# Reading a minibinder's interface with ferredoxin III

The target is nif-specific ferredoxin III from Vulcanococcus limneticus: MTLMTTQALTALTFGGNSWTPQFVQSIDQSLCIGCGRCFKSCGRSVLMLRCLDEEGQLIASDDEEDEEYERKVMTIAAQQHCIGCQSCLRACPKNCLSHAPLSL

The starting design is a helical minibinder of 91 residues: SMFLFLRRVREAAQEFVRRNGPQYQLQQDYINDIANDISNLLERGDISEDDADEIFEINLDTMEEQARGGPEIERIVRRLRRMFEEFKRQR

This is the structural model for those sequences.
Amino acid sequence: MTLMTTQALTALTFGGNSWTPQFVQSIDQSLCIGCGRCFKSCGRSVLMLRCLDEEGQLIASDDEEDEEYERKVMTIAAQQHCIGCQSCLRACPKNCLSHAPLSL
Amino acid sequence: SMFLFLRRVREAAQEFVRRNGPQYQLQQDYINDIANDISNLLERGDISEDDADEIFEINLDTMEEQARGGPEIERIVRRLRRMFEEFKRQR
């Protein structure tokens, strides 16, 4: 019996070395302070700052200007734009983002 | 302006590949992606110029770390650092 090994997508660093990109999977909103540092470091339109009401529910994007909110949290708006660079992980002061390789 | 600075960044990356050869296309693409992403965020009004400085510096720090051991790659990163520090002084 031959064991199958899972292959992950690999890429090259700026210096040309092989590495395994780690794609954003989730954000623990209970840890997020809404600072926006991860968004600023990404630049790929993967993340979007959203508003939570007092019950902890996301306010619809169309209503955010008109409704009162309790706090802001970062969300994953378009995971498919992620390139797995982990800049957002390095930028986050609360370590609220989780990442994983992409299986081929 | 930040847009003019980013244009000069793209030009420096293009010149780097022209002088050193197409094996450095990876570095040009990487640098161009940074400059283009910041330009797009600024054009949309999604970030301030201070935010753009922070984003560029985070990426520059990454490039400096990943360039270690490659003399030509270290050279372009040092040039980008000098350009960025000069740009910041002029504001």

The binder initially meets two patches on the target: an exposed stretch around Phe14, and a positively charged region around Lys40 and Arg44. All structures and binding outcomes here are computed, and none has been measured. In each problem, the substituted residues belong to the binder and those they touch belong to the target.

## 1. Q27T

Problem: Gln27, in helix 2, packs against Phe14 and hydrogen-bonds to its backbone. What verdict would you give Q27T?

Solution: Unfavourable; predicted binding drops sharply, and the variant cannot be placed reliably. Threonine is probably too short for that bond, and its branching suits helices poorly.

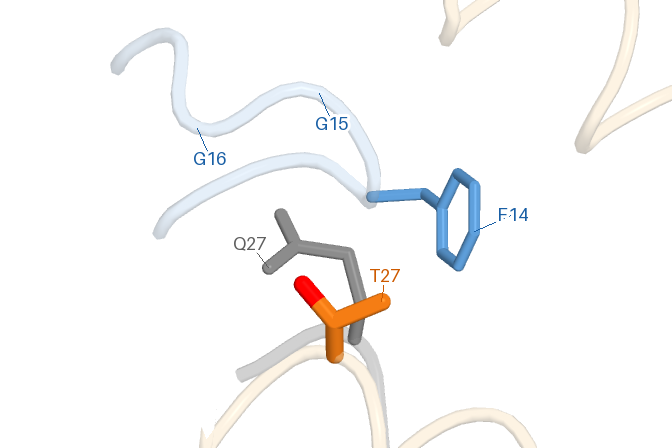
Q27T beside target Phe14 and Gly15, with the old side chain gray, the new one orange and the target blue. These views use one predicted model apiece and draw its polar contacts as dashes; the text counts only contacts that most of the models share.

## 2. I47M/I55A/M63F

Problem: Loop residue Ile47 grazes Phe39, while in helix 3 Ile55 rests on Lys40 and Met63 on Phe14. Would I47M/I55A/M63F be preferred over the running best?

Solution: No, the running best is predicted to bind far better. No convincing complex emerges. Alanine may leave a gap and phenylalanine may crowd the interface, but their effects cannot be separated.

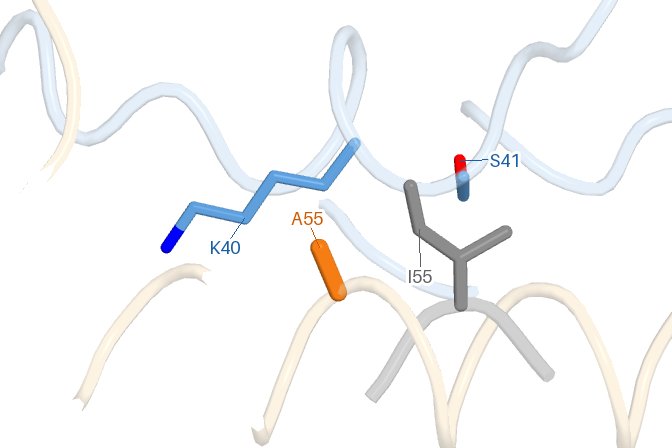
I55A beside target Lys40 and Ser41.

## 3. L26T/Q27R/R44N

Problem: In helix 2, Leu26 touches Leu12, Gln27 holds Phe14, and the binder's Arg44 brushes Ser45. What would you expect from L26T/Q27R/R44N?

Solution: Expect much weaker binding, with no dependable pose. Losing binder Gln27 again is a plausible cause, though not an isolated one.

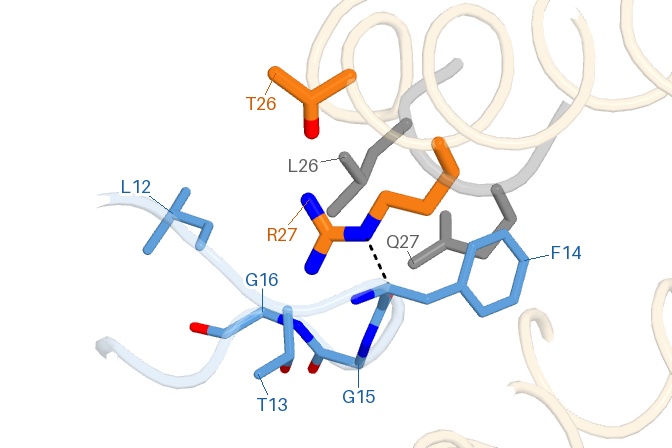
L26T and Q27R near target Leu12, Thr13 and Phe14.

## 4. L26H/Q66E/K88R

Problem: Leu26 touches Leu12. Gln66, in helix 3, packs on Thr13 and Phe14 and bonds to the latter's backbone. Lys88, in helix 4, has no steady partner. Does L26H/Q66E/K88R compromise recognition?

Solution: No, predicted recognition is about the same, and the starting design stays. Binder His26 keeps target Leu12 and adds Phe14 packing and a bond to Thr13's backbone. Binder Glu66 retains the old contacts and Arg88 stays uninvolved. Extra contacts need not bring an advantage.

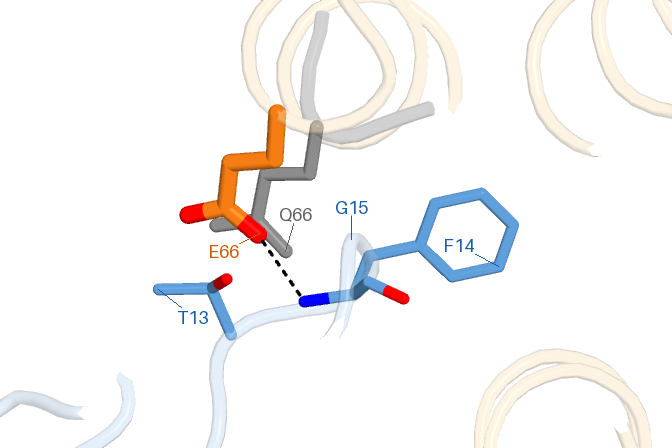
Q66E beside target Thr13, Phe14 and Gly15.

## 5. D37Q

Problem: Asp37, in helix 2, packs on Gly43 and forms a salt bridge with Arg44. Does the D37Q variant hold on as well as before?

Solution: Yes, and far better in the prediction, so it becomes the running best. Binder Gln37 hydrogen-bonds to the backbone of target Phe39, Lys40 and Cys42, and packs on Cys42 and Gly43. The pose shifts: binder Tyr30 reaches target Ile83 and Cys85, while binder Gln66 gives up its earlier contacts with Thr13 and Phe14. Glutamine's amide can donate hydrogen bonds to backbone carbonyls, which probably outweighs the salt bridge.

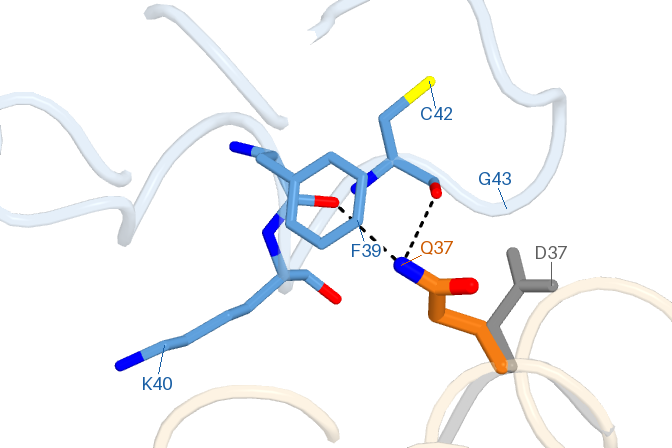
D37Q beside target Phe39, Lys40, Cys42 and Gly43.

## 6. Q27V/L41M/D61Q

Problem: Gln27 holds Phe14, Leu41 in helix 2 packs on Lys40, and Asp61 in helix 3 lies against Arg90. What is your verdict on Q27V/L41M/D61Q?

Solution: Unfavourable; predicted binding falls steeply and the placement is uncertain. Valine cannot make glutamine's side-chain hydrogen bond, although the other substitutions may contribute.

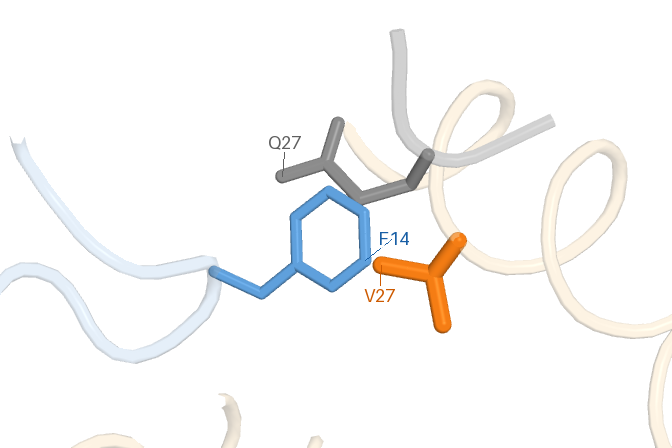
Q27V beside target Phe14.

## 7. N59D/R68S/I73L

Problem: Asn59, in helix 3, bonds to Ser87 and the backbone of Ser41. Loop residue Arg68 bonds through its backbone to Asn17, and Ile73 in helix 4 packs on Phe14 and Gly15. Would N59D/R68S/I73L be preferred?

Solution: No, the running best is far ahead in predicted binding. With no trustworthy pose and three sites changed, the cause remains open.

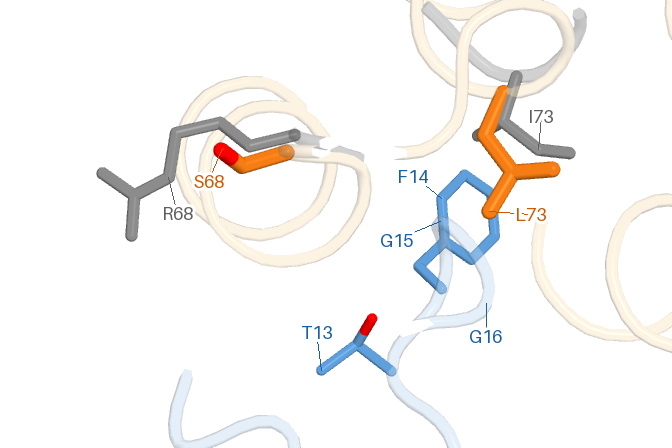
R68S and I73L near target Thr13 through Gly16.

## 8. Q37E

Problem: Gln37 bonds to the backbone of Phe39, Lys40 and Cys42. What would you expect from Q37E?

Solution: Expect much weaker binding. Binder Glu37 merely packs on target Gly43 and Arg44, the pose shifts, and binder Tyr30 leaves Ile83 and Cys85. Binder Asp51 regains a salt bridge to target Lys40, without rescuing the result. Glutamate matches glutamine's length, so the missing hydrogen-bond donor is the likely explanation.

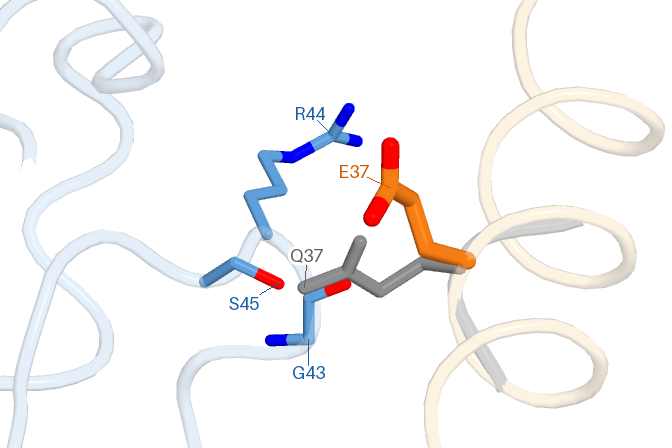
Q37E beside target Gly43, Arg44 and Ser45.

## 9. D46E/I47L/I55V

Problem: Loop residue Asp46 skims Lys40, while Ile47 and Ile55 pack against it. Does D46E/I47L/I55V compromise recognition?

Solution: No, predicted recognition improves, and this variant becomes the running best. All three positions keep their contacts with target Lys40. Binder Leu41 gains target Phe39, while binder Gln37 loses its bond to Lys40's backbone. A better fit around the lysine's hydrocarbon stem is plausible, but no single substitution can take credit.

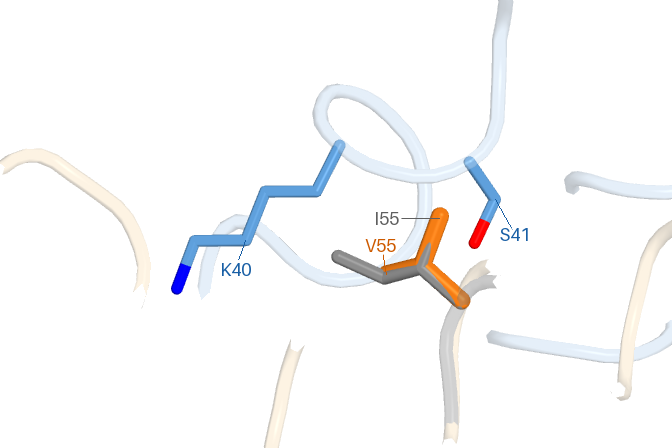
I55V beside target Lys40 and Ser41.

## 10. Q27N/I58A/V77A

Problem: Gln27 and helix 4's Val77 touch Phe14, while Ile58 in helix 3 packs on Ser87, Arg90 and Ala91. Does Q27N/I58A/V77A hold on as well as before?

Solution: No, it is predicted to hold far less well and finds no reliable position. All three side chains shrink, probably loosening both patches together.

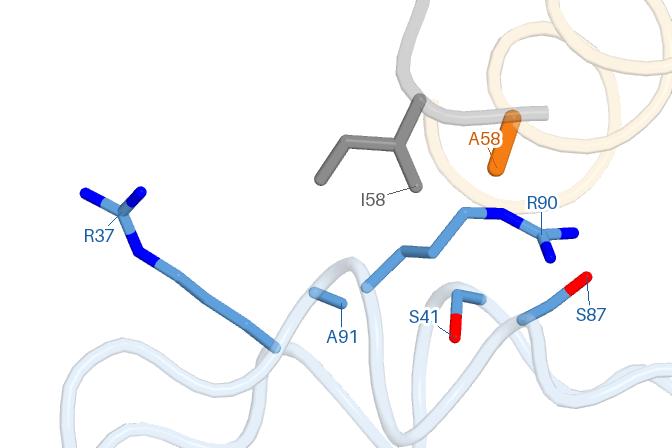
I58A near target Ser87, Arg90 and Ala91.

## 11. I73L

Problem: Ile73 packs on Phe14 and Gly15. What verdict would you give I73L alone?

Solution: Unfavourable; predicted binding goes down. Leucine keeps both partners, and binder Gln66, Ala67 and Gly70 gain contacts with the same target loop, but Gln66 loses its bond to target Cys85's backbone. That loss may matter, though the contacts do not clearly explain the decline.

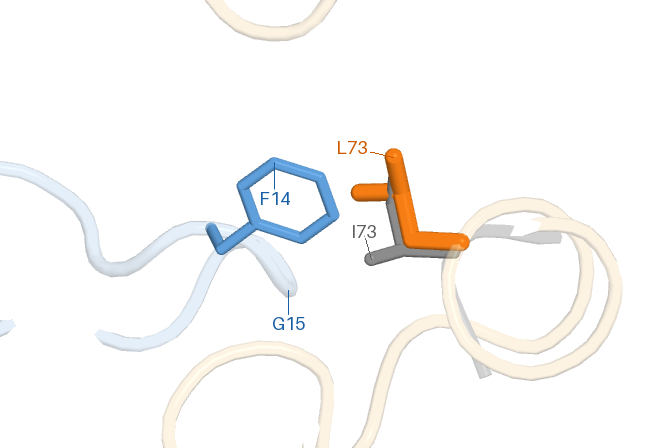
I73L beside target Phe14 and Gly15.

## 12. D33R/Q37D/N59D

Problem: Asp33, in helix 2, packs on Gly43 and pairs with Arg44. Gln37 bonds to the backbone of Phe39 and Cys42, and Asn59 to Ser41 and Ser87. Would D33R/Q37D/N59D be preferred?

Solution: No, the running best has much stronger predicted binding, and the variant's pose is unresolved. Placing a positive charge opposite target Arg44 and removing two amide donors could each do harm.

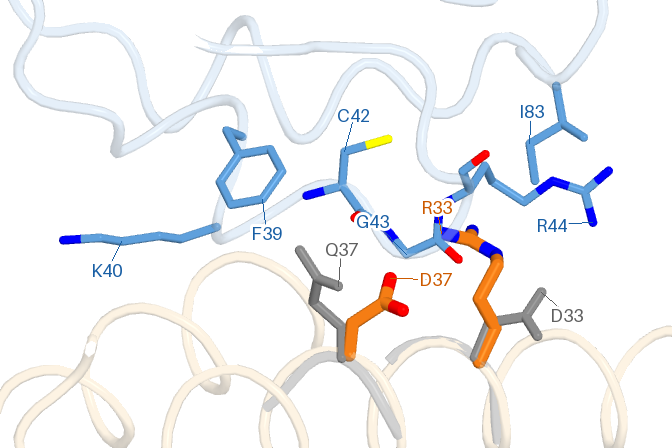
D33R and Q37D near target Phe39, Cys42, Gly43 and Arg44.

## 13. Y30W/E54T/G70H

Problem: Tyr30, in helix 2, spans Phe14, Ile83 and Cys85. Glu54, in helix 3, forms a salt bridge with Arg37, and loop residue Gly70 grazes Gly15. What would you expect from Y30W/E54T/G70H?

Solution: Expect much weaker binding. Binder Trp30 touches target Thr13 and Phe14 only, Thr54 has no steady partner, and His70 packs on target Gly15. Binder Asn59 also loses target Ser41. The larger ring and the lost charge are both suspects.

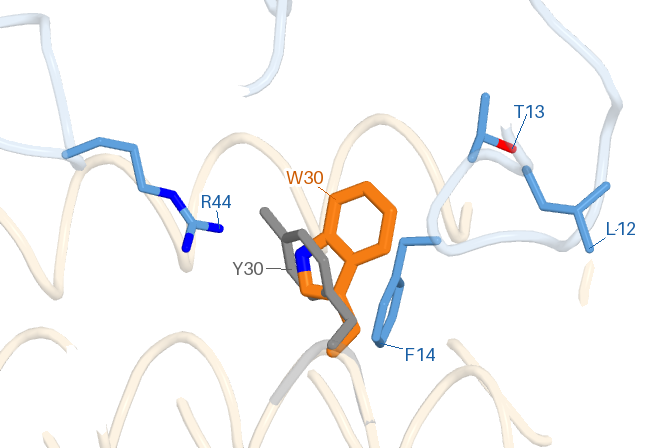
Y30W near target Thr13, Phe14 and Arg44.

## 14. I58Y

Problem: Ile58 nestles against Ser87, Arg90 and Ala91. Does I58Y compromise recognition?

Solution: Yes, predicted recognition suffers badly. Binder Tyr58 keeps target Ala91 and reaches Ser41, but loses Ser87 and Arg90. The long, flat ring probably fits poorly where a compact side chain sat.

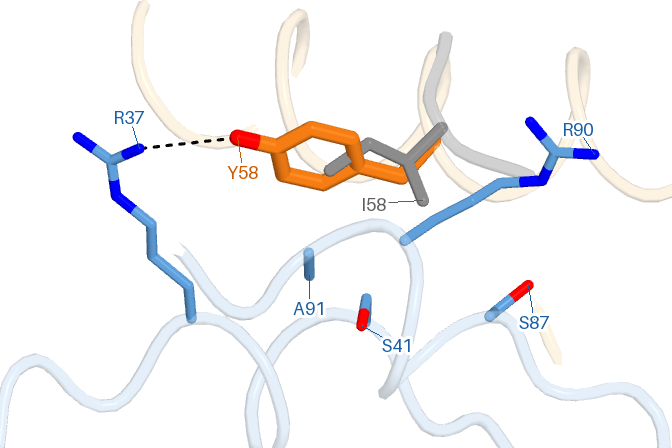
I58Y among target Ser41, Ser87, Arg90 and Ala91.

## 15. N59D

Problem: Asn59 links Ser87 and the backbone of Ser41. Does N59D alone hold on as well as before?

Solution: No, predicted binding is far weaker, with no credible pose. Aspartate keeps the size but probably cannot replace the amide as a donor. This substitution could by itself account for the results of variants 7 and 12.

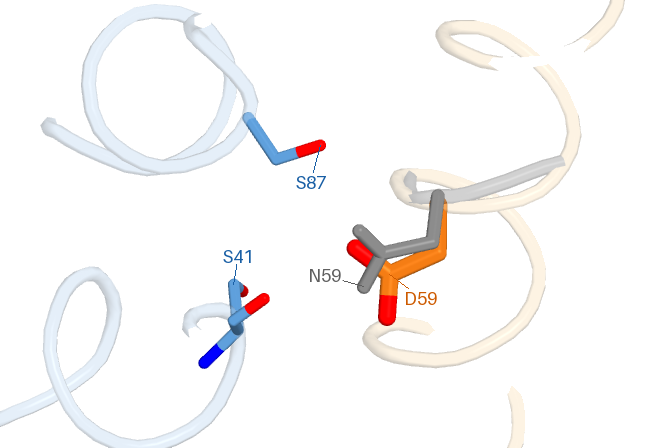
N59D beside target Ser41 and Ser87.

## 16. L41Q

Problem: Leu41 packs on Phe39 and Lys40. What is your verdict on L41Q?

Solution: Unfavourable; predicted binding drops heavily. Binder Gln41 bonds to target Lys40's backbone but loses the packing, and binder Tyr30 leaves target Ile83 and Cys85. One hydrogen bond apparently cannot replace this nonpolar contact.

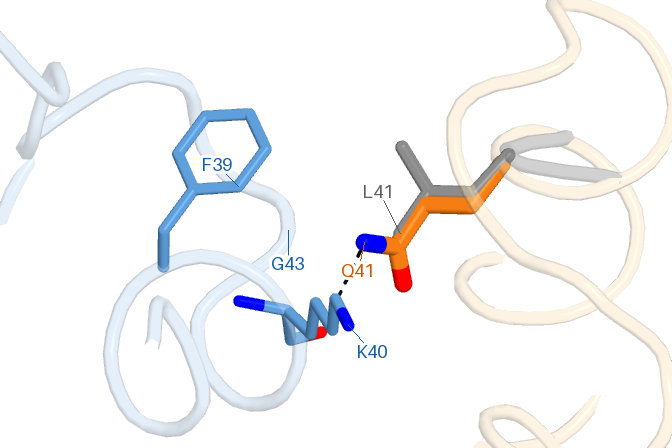
L41Q beside target Phe39, Lys40 and Gly43.

## What the predictions favor

The overall best design carries D37Q/D46E/I47L/I55V and is predicted to bind far better than the start, with a confidently modelled interface: SMFLFLRRVREAAQEFVRRNGPQYQLQQDYINDIANQISNLLERGELSEDDADEVFEINLDTMEEQARGGPEIERIVRRLRRMFEEFKRQR

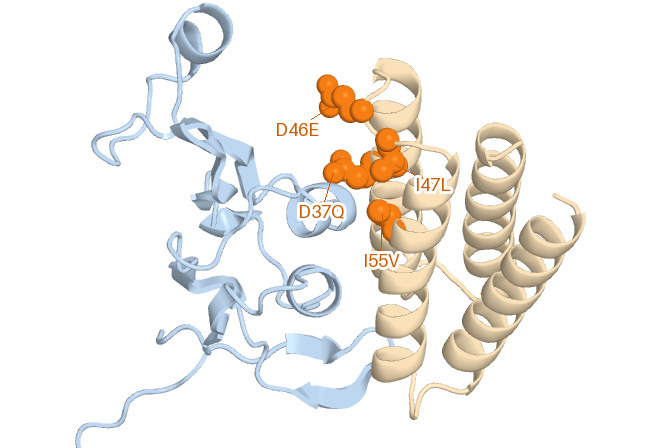
The final complex, with the target pale blue, the binder pale orange and the substituted side chains as orange spheres.

The predictions favor amides facing the target's backbone: binder Gln27 at Phe14, Gln37 at Phe39 and Cys42, and Asn59 at Ser41. They also favor nonpolar packing, with binder Tyr30 bridging target Phe14, Ile83 and Cys85, and binder Ile31, Met63, Ile73 and Val77 gathered around Phe14. Binder Leu41, Leu47 and Val55 cover target Lys40, while compact Ile58 fits against Ser87, Arg90 and Ala91.

Binder Asp33, Glu54 and Glu65 pair with target Arg44, Arg37 and Arg90 respectively, although none is tested alone. Despite those positive charges, the predictions argue against acids at binder positions 37 and 59. They also discourage threonine at 27, glutamine at 41, tyrosine at 58 and, less strongly, leucine at 73.